The starting design was an antibody Fv whose heavy-chain and light-chain loops sat against the strands and neighbouring loops of a cellulose-binding domain-containing protein from Streptomyces. All structures and binding effects were model predictions, and experiments might show otherwise.

Target: MVGLASPAEAATSATATYAKVSDWGTGFEGKWTVKNTGTTSLASWTVEWDFPSGTSVTSAWDADVTSSGTHWTAKNKSWNGTLAPGASVSFGFNGAGPGAPSGCKLNGGSCDGGSVPGDNPPSAPAVPYTHPPLP

Starting design: VH: QVQLQESGPGLVKPSETLSLTCTVSGGSMDPDSLKFTWIRQSPGKGLEWIGHILGLTVKFYNPSLKSRLTISIDTSKTQFSLKLSSVTAADTAIYYCVRDDRAKRAWIWGQGTMVTVSS VL: DIQMTQSPSSLSASVGDRVTITCQASQDIIDSLNWYQQKPGKAPKLLIYDASRLHTGVPSRFSGSGSGTDFTFTISSLQPEDIATYFCQHTLNIQWAFGGGTKVEIK

Predicted structure:
Amino acid sequence: MVGLASPAEAATSATATYAKVSDWGTGFEGKWTVKNTGTTSLASWTVEWDFPSGTSVTSAWDADVTSSGTHWTAKNKSWNGTLAPGASVSFGFNGAGPGAPSGCKLNGGSCDGGSVPGDNPPSAPAVPYTHPPLP
Amino acid sequence: QVQLQESGPGLVKPSETLSLTCTVSGGSMDPDSLKFTWIRQSPGKGLEWIGHILGLTVKFYNPSLKSRLTISIDTSKTQFSLKLSSVTAADTAIYYCVRDDRAKRAWIWGQGTMVTVSS
Amino acid sequence: DIQMTQSPSSLSASVGDRVTITCQASQDIIDSLNWYQQKPGKAPKLLIYDASRLHTGVPSRFSGSGSGTDFTFTISSLQPEDIATYFCQHTLNIQWAFGGGTKVEIK
Repeated sequence: MVGLASPAEAATSATATYAKVSDWGTGFEGKWTVKNTGTTSLASWTVEWDFPSGTSVTSAWDADVTSSGTHWTAKNKSWNGTLAPGASVSFGFNGAGPGAPSGCKLNGGSCDGGSVPGDNPPSAPAVPYTHPPLP
Repeated sequence: QVQLQESGPGLVKPSETLSLTCTVSGGSMDPDSLKFTWIRQSPGKGLEWIGHILGLTVKFYNPSLKSRLTISIDTSKTQFSLKLSSVTAADTAIYYCVRDDRAKRAWIWGQGTMVTVSS
Repeated sequence: DIQMTQSPSSLSASVGDRVTITCQASQDIIDSLNWYQQKPGKAPKLLIYDASRLHTGVPSRFSGSGSGTDFTFTISSLQPEDIATYFCQHTLNIQWAFGGGTKVEIK
């Protein structure tokens, strides 16, 4: 039998935590912090979240931020993806509109300290990620 | 290159109004992501935040100075300004203007201008 | 509002020494902390942002660490051109605050 165990997933835990750094009414600054709380290195990170309609990222730094509808994705840069145990990294953005992130995922897992894959899930290509079908 | 230059009188009498202008050159007065800030530095209090203009319109003042303080911006002249009324010797400091654009990793300070409050 | 307590207020060290400066925030500021170098007669110059990120062009002997309330700035091998006063500054929320500064001198 081929060993198809998910390597590194069981030993890796991490958090992604959001804070609004400042708010000036017509815009705001948000920050995400990714921390490796596990015992093995995190090779890369992808943070996903939803904003309500009317809220958007207008500029970003230290991550490559993209969106599809109200779903937002941030991927590490070439120079900040590897996190040793206990290490943290942040990325930030300026945004517009009301509301706060919800539905956070970190490498496809939970953002609150549970087990996550040790690296990014494979990127969906620029080929369309279609929205899940409505029930 | 973006550059900031503070200008105004170096000597102000007690009870009068301190008035400074910061001129921005070599770049655009860019939109909502920018913070324009006044900071001062004195031997007694070190570095002290005075106030911000965010998004070219929204102003925040240090509560300890708020009752005497006005900050403004003139985008057509690429300038932002500070007025501090009823000054005392405690307002003697080097005054800096600062442009903070975190998105572009640009943190630019003016050279600073010395203001002495003396009779 | 959030206050910053920086220590020591001054230190003397030899060329090549490791220098450590600390800042403590009165509230959790996550990693929203900058470190500045100020040489006499000059404006402060940003060295480190977000607690640990080197600003462009800053030599790698400078480093920062910490999160929450306790932060450390380190010069791994002090050089003569590092004679300056160093400041921490939080950037969380609207009201900024600076540490009291640390004057670094060569013995």

Numbering ran sequentially along each chain, and residues without a chain label belong to the target. Heavy-chain L54, V58 and F60 gathered around W24, while heavy-chain K35 formed a salt bridge with E29. The third heavy-chain loop covered W61, D62 and W79. Light-chain D31 and D50 paired with K31, and light-chain L92 and N93 lay along V21.

With heavy-chain R102Y and light-chain R53T and N93M, predicted binding was far worse than that of the starting design. The original residues had packed against W61 and paired with D62, rested on W79, and hydrogen-bonded to the V21 backbone, respectively. The mutant could not be placed reliably, leaving the cause unresolved.

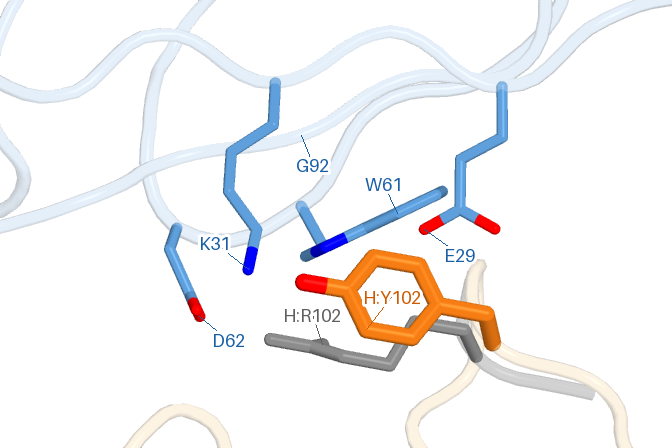
Heavy-chain R102Y overlaid on the earlier pose near E29, W61 and D62, with the old side chain gray, the new one orange and target residues blue. Dashes in these pictures mark polar contacts in a single prediction; some don't hold up in repeat predictions, and the text doesn't count them.

Taking on heavy-chain D32N and G55L and light-chain S32F brought a large predicted improvement, and this mutant became the working design. Light-chain F32 traded a hydrogen bond to K31 for packing across A19, V21 and K31, plausibly burying more nonpolar surface. Heavy-chain N32 gained contact with S59 and a backbone hydrogen bond to N94, while heavy-chain L55 grazed W24 and N94. The pose also shifted, with heavy-chain R102 switching its salt bridge from D62 to E29, so no single replacement could be credited.

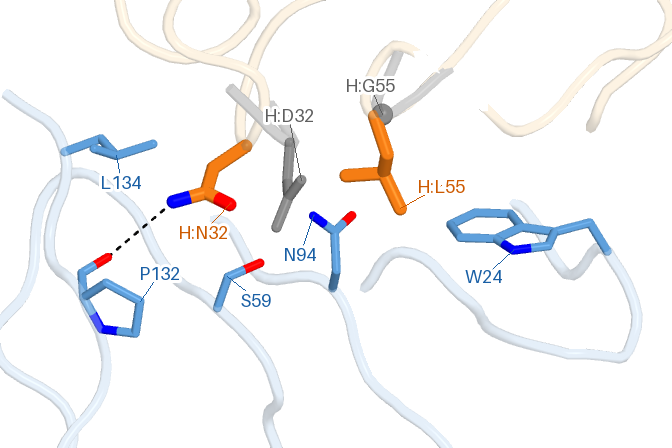
Heavy-chain D32N and G55L near W24, S59 and N94, with the old binder overlaid on the new pose.

According to the model, heavy-chain N32F and L55V with light-chain D50E likely diminished binding. Heavy-chain F32 kept the contacts with S59 and N94, and light-chain E50 still paired with K31. The shorter heavy-chain V55 lost a faint contact with W24, too small a change to explain the result convincingly.

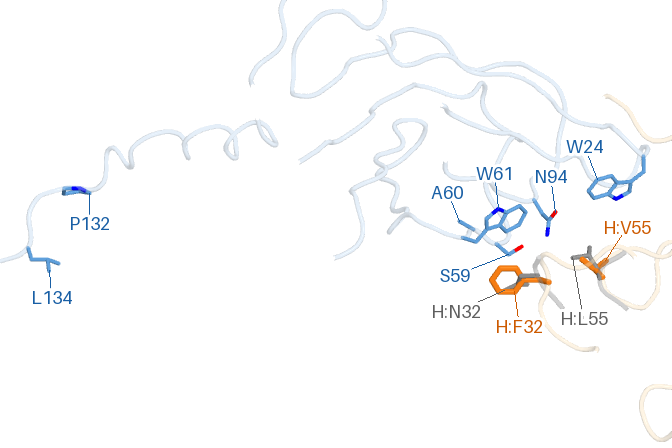
Heavy-chain N32F and L55V near W24, S59 and N94.

The mutant carrying heavy-chain D30S and light-chain T91W and L92V was predicted to bind more weakly than the working design. Light-chain W91 packed against V21 more fully than threonine had, but light-chain V92 largely withdrew from it, perhaps offsetting the gain. Heavy-chain S30 lost a marginal contact with L134.

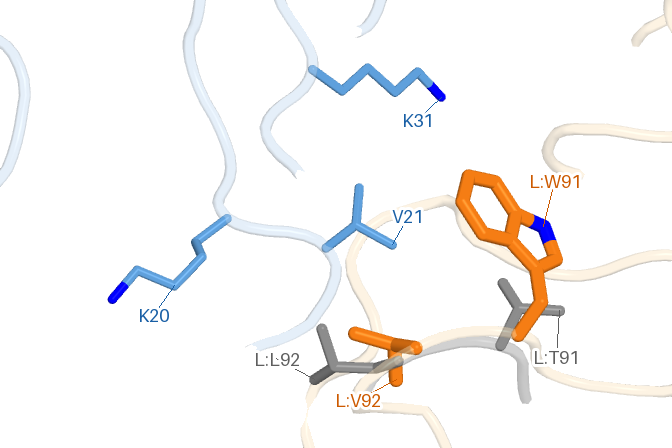
Light-chain T91W and L92V near K20, V21 and K31.

Computed binding after light-chain R53L, T91S and L92A was worse than that of the working design. Light-chain L53 and S91 made only glancing contacts, like their predecessors, whereas light-chain A92 no longer reached V21. Uncovering this hydrophobic strand residue was a plausible cost.

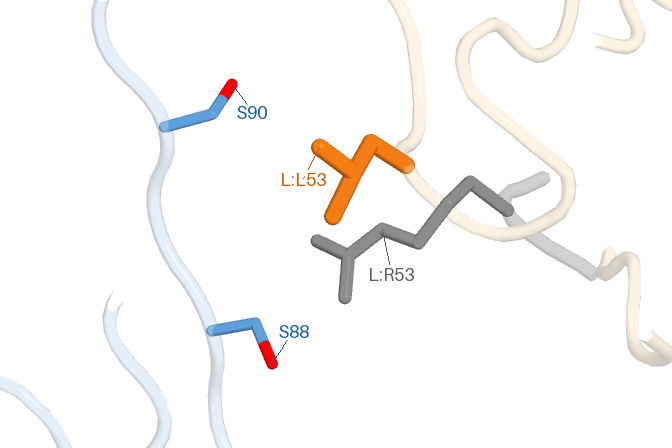
Light-chain R53L near S88 and S90.

Adopting heavy-chain A103S and K104R with light-chain N93G improved predicted binding, making this mutant the working design. Heavy-chain S103 stayed against W61 and added a hydrogen bond to D62, which alanine's side chain could not offer. Heavy-chain R104, unlike the lysine, packed on W79 and made a backbone hydrogen bond with D62. Arginine's flat, charged end generally suits an aromatic ring. Light-chain G93 preserved the bond to V21, which required only backbone.

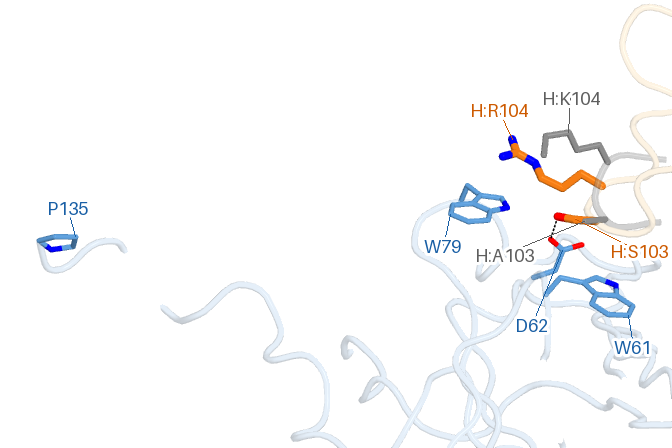
Heavy-chain A103S and K104R near W61, D62 and W79.

The model indicated that heavy-chain R105E with light-chain T91W and L92M likely had little effect on binding. Heavy-chain E105 removed a positive charge close to K31 but only brushed S90. Light-chain W91 added packing on V21 and K31, while light-chain M92 touched V21 lightly, as leucine did in this pose. These seemingly favorable changes gave no net benefit, for reasons the contacts did not reveal.

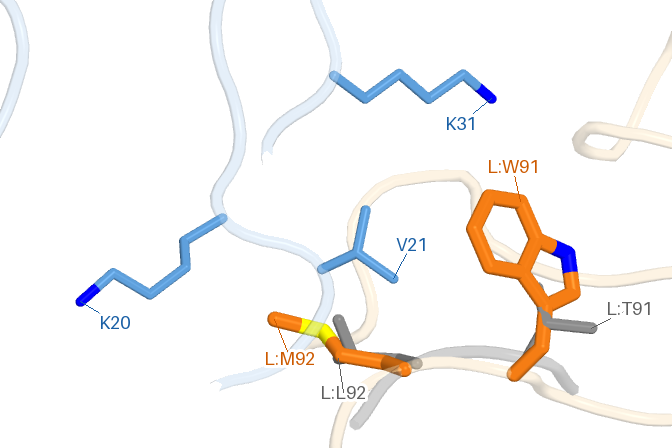
Light-chain T91W and L92M near K20, V21 and K31.

Overall, the mutant with heavy-chain N32S and V58I and light-chain R53S was expected to bind no differently from the working design. Heavy-chain S32 lost packing on S59 but kept the backbone bond to N94, and heavy-chain I58 covered W24 as valine had. Light-chain S53 gave up both a hydrogen bond to S90 and an unfavorable approach to K31, changes that may have cancelled.

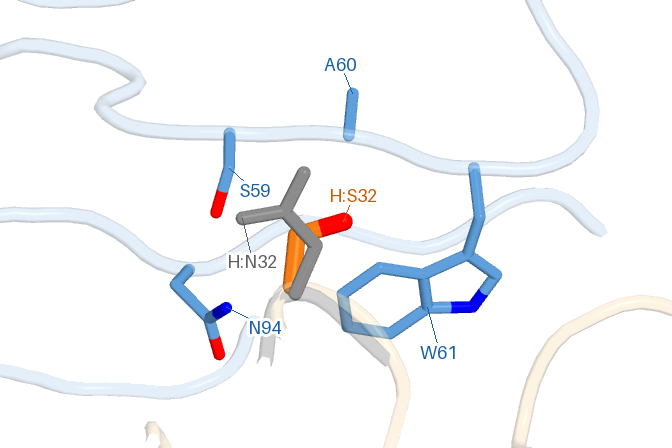
Heavy-chain N32S near S59, W61 and N94.

After heavy-chain L55F, F60L and R102G, modelled binding was on par with that of the working design. Heavy-chain G102 surrendered the E29 salt bridge, the N94 hydrogen bond and most packing on W61. Compensation may have come from heavy-chain F55 packing more fully on W24 and N94, and from new bonds joining heavy-chain K35 to N94 and light-chain D31 to K31. Heavy-chain L60 remained against W24.

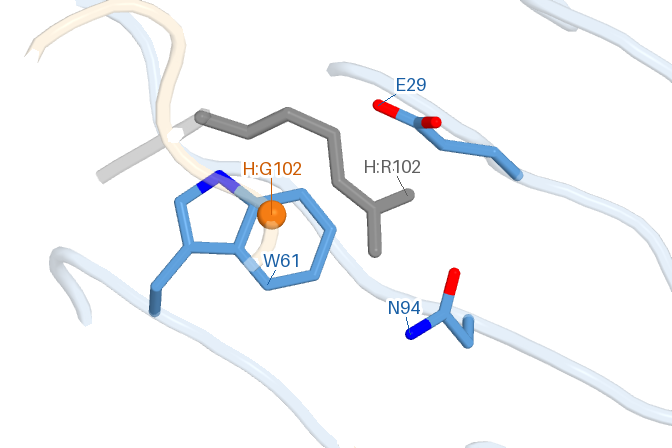
Heavy-chain R102G near E29, W61 and N94.

Introducing heavy-chain L55S and F60S with light-chain D50M caused a large predicted loss of binding. No dependable pose emerged. The replacements had removed two hydrophobic neighbours of W24 and the carboxylate paired with K31, and either loss could have contributed.

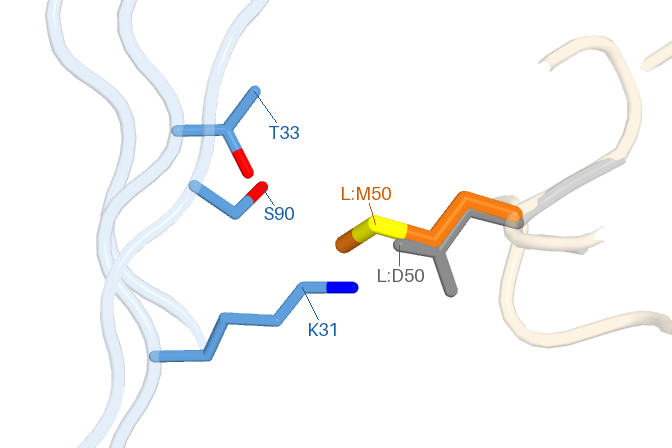
Light-chain D50M overlaid on the earlier pose near K31, T33 and S90.

In the model, heavy-chain S33E and K35N with light-chain I94Q likely weakened binding greatly. Heavy-chain E33 abandoned the packing on W61, heavy-chain N35 lost the E29 salt bridge, and heavy-chain S103 came away from W61 and D62. Adding an acid while removing a base probably suited this acidic region poorly. Light-chain Q94 did gain a hydrogen bond to the D23 backbone, where isoleucine had made only slight contact.

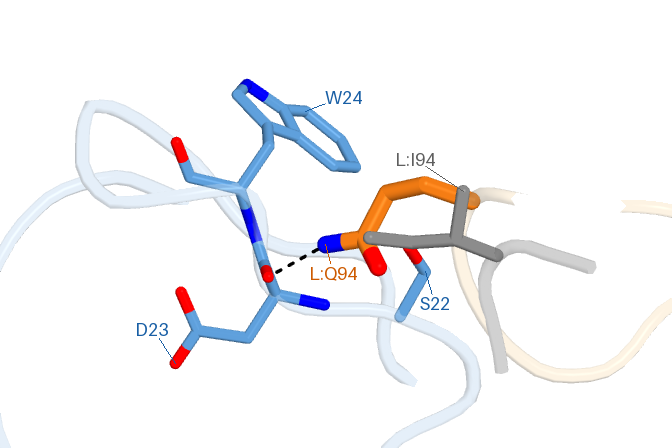
Light-chain I94Q near S22, D23 and W24.

The mutant bearing heavy-chain L54F and D100H and light-chain I94N was computed to bind more strongly and became the working design. Light-chain N94 hydrogen-bonded to the D23 backbone, as glutamine had, suggesting that an amide fitted there. Heavy-chain F54 kept the packing on W24, now with an aromatic ring. Neither residue at heavy-chain position 100 made steady target contact, so any effect there was presumably indirect.

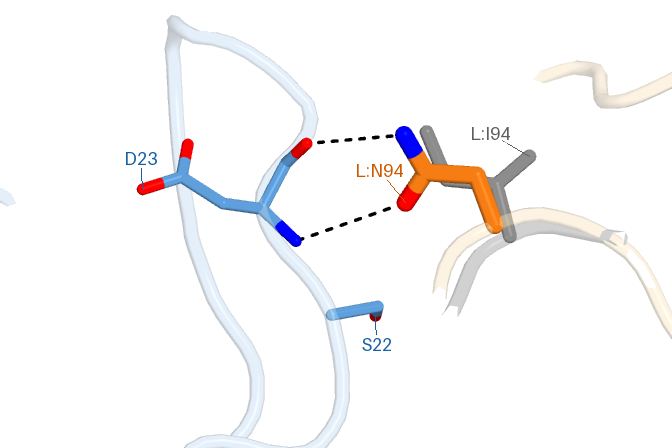
Light-chain I94N near S22 and D23.

With heavy-chain N32D and F60P and light-chain R53N, predicted binding roughly matched that of the working design. Heavy-chain D32 exchanged a hydrogen bond to S59 for packing and retained the backbone bond to N94. Heavy-chain P60 left W24, and light-chain N53 lost hydrogen bonds to S88 and S90. These contacts therefore appeared dispensable in this setting.

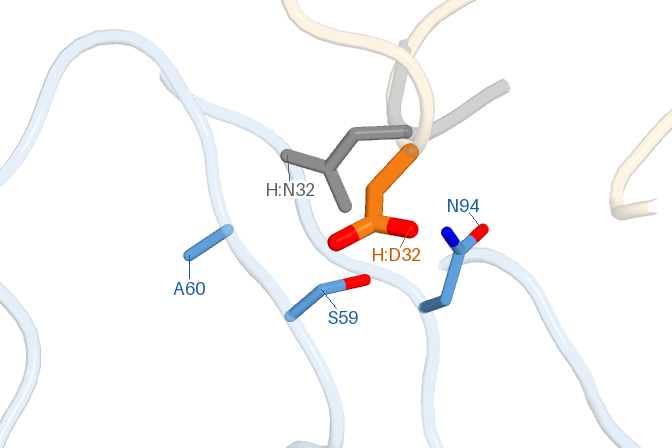
Heavy-chain N32D near S59, A60 and N94.

Taking on heavy-chain S103T with light-chain D50W and L92P led to a large loss of modelled binding. Light-chain W50 packed against K31 and S90 but could not form the aspartate's salt bridge, although light-chain D31 gained one. Heavy-chain T103 lost the D62 hydrogen bond and most contact with W61, and heavy-chain S33 and R104 lost contact with W61 and D62, respectively. Light-chain P92 still packed on V21, so the damage probably lay elsewhere.

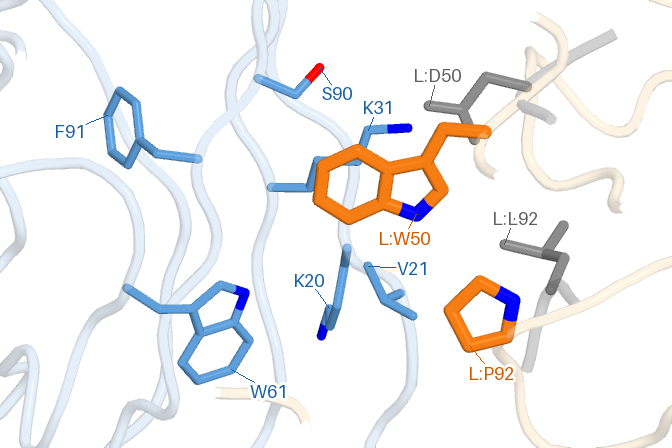
Light-chain D50W and L92P near V21, K31 and S90.

The best design carried heavy-chain D32N, L54F, G55L, D100H, A103S and K104R, and light-chain S32F, N93G and I94N. It had a confidently modelled interface and far better predicted binding than the starting design.

Final design: VH: QVQLQESGPGLVKPSETLSLTCTVSGGSMDPNSLKFTWIRQSPGKGLEWIGHIFLLTVKFYNPSLKSRLTISIDTSKTQFSLKLSSVTAADTAIYYCVRHDRSRRAWIWGQGTMVTVSS VL: DIQMTQSPSSLSASVGDRVTITCQASQDIIDFLNWYQQKPGKAPKLLIYDASRLHTGVPSRFSGSGSGTDFTFTISSLQPEDIATYFCQHTLGNQWAFGGGTKVEIK

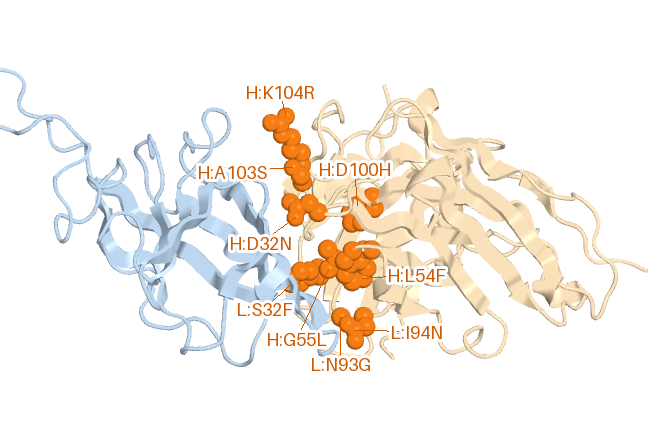
The final complex, with the target pale blue, the binder pale orange and side chains differing from the start as orange spheres.

Although no replacement was tested alone, the predictions favored hydrophobic cover on two patches: heavy-chain F54, L55 and V58 around W24, and light-chain F32 and L92 over V21. They also favored complementary charges, with heavy-chain K35 facing E29 and light-chain D50 facing K31. The W61, D62 and W79 region suited small serines at heavy-chain positions 33 and 103 and arginine at 104. An amide at light-chain 94 reached the D23 backbone, while heavy-chain 32 and light-chain 93 bonded through backbone. Heavy-chain 60 and 102 and light-chain 53 tolerated some replacements despite their contacts. The changes to avoid, each seen only in mutants predicted to bind worse, were shrinking heavy-chain L55 or light-chain L92, enlarging either of those serines, removing heavy-chain K35 and replacing light-chain D50, even with glutamate.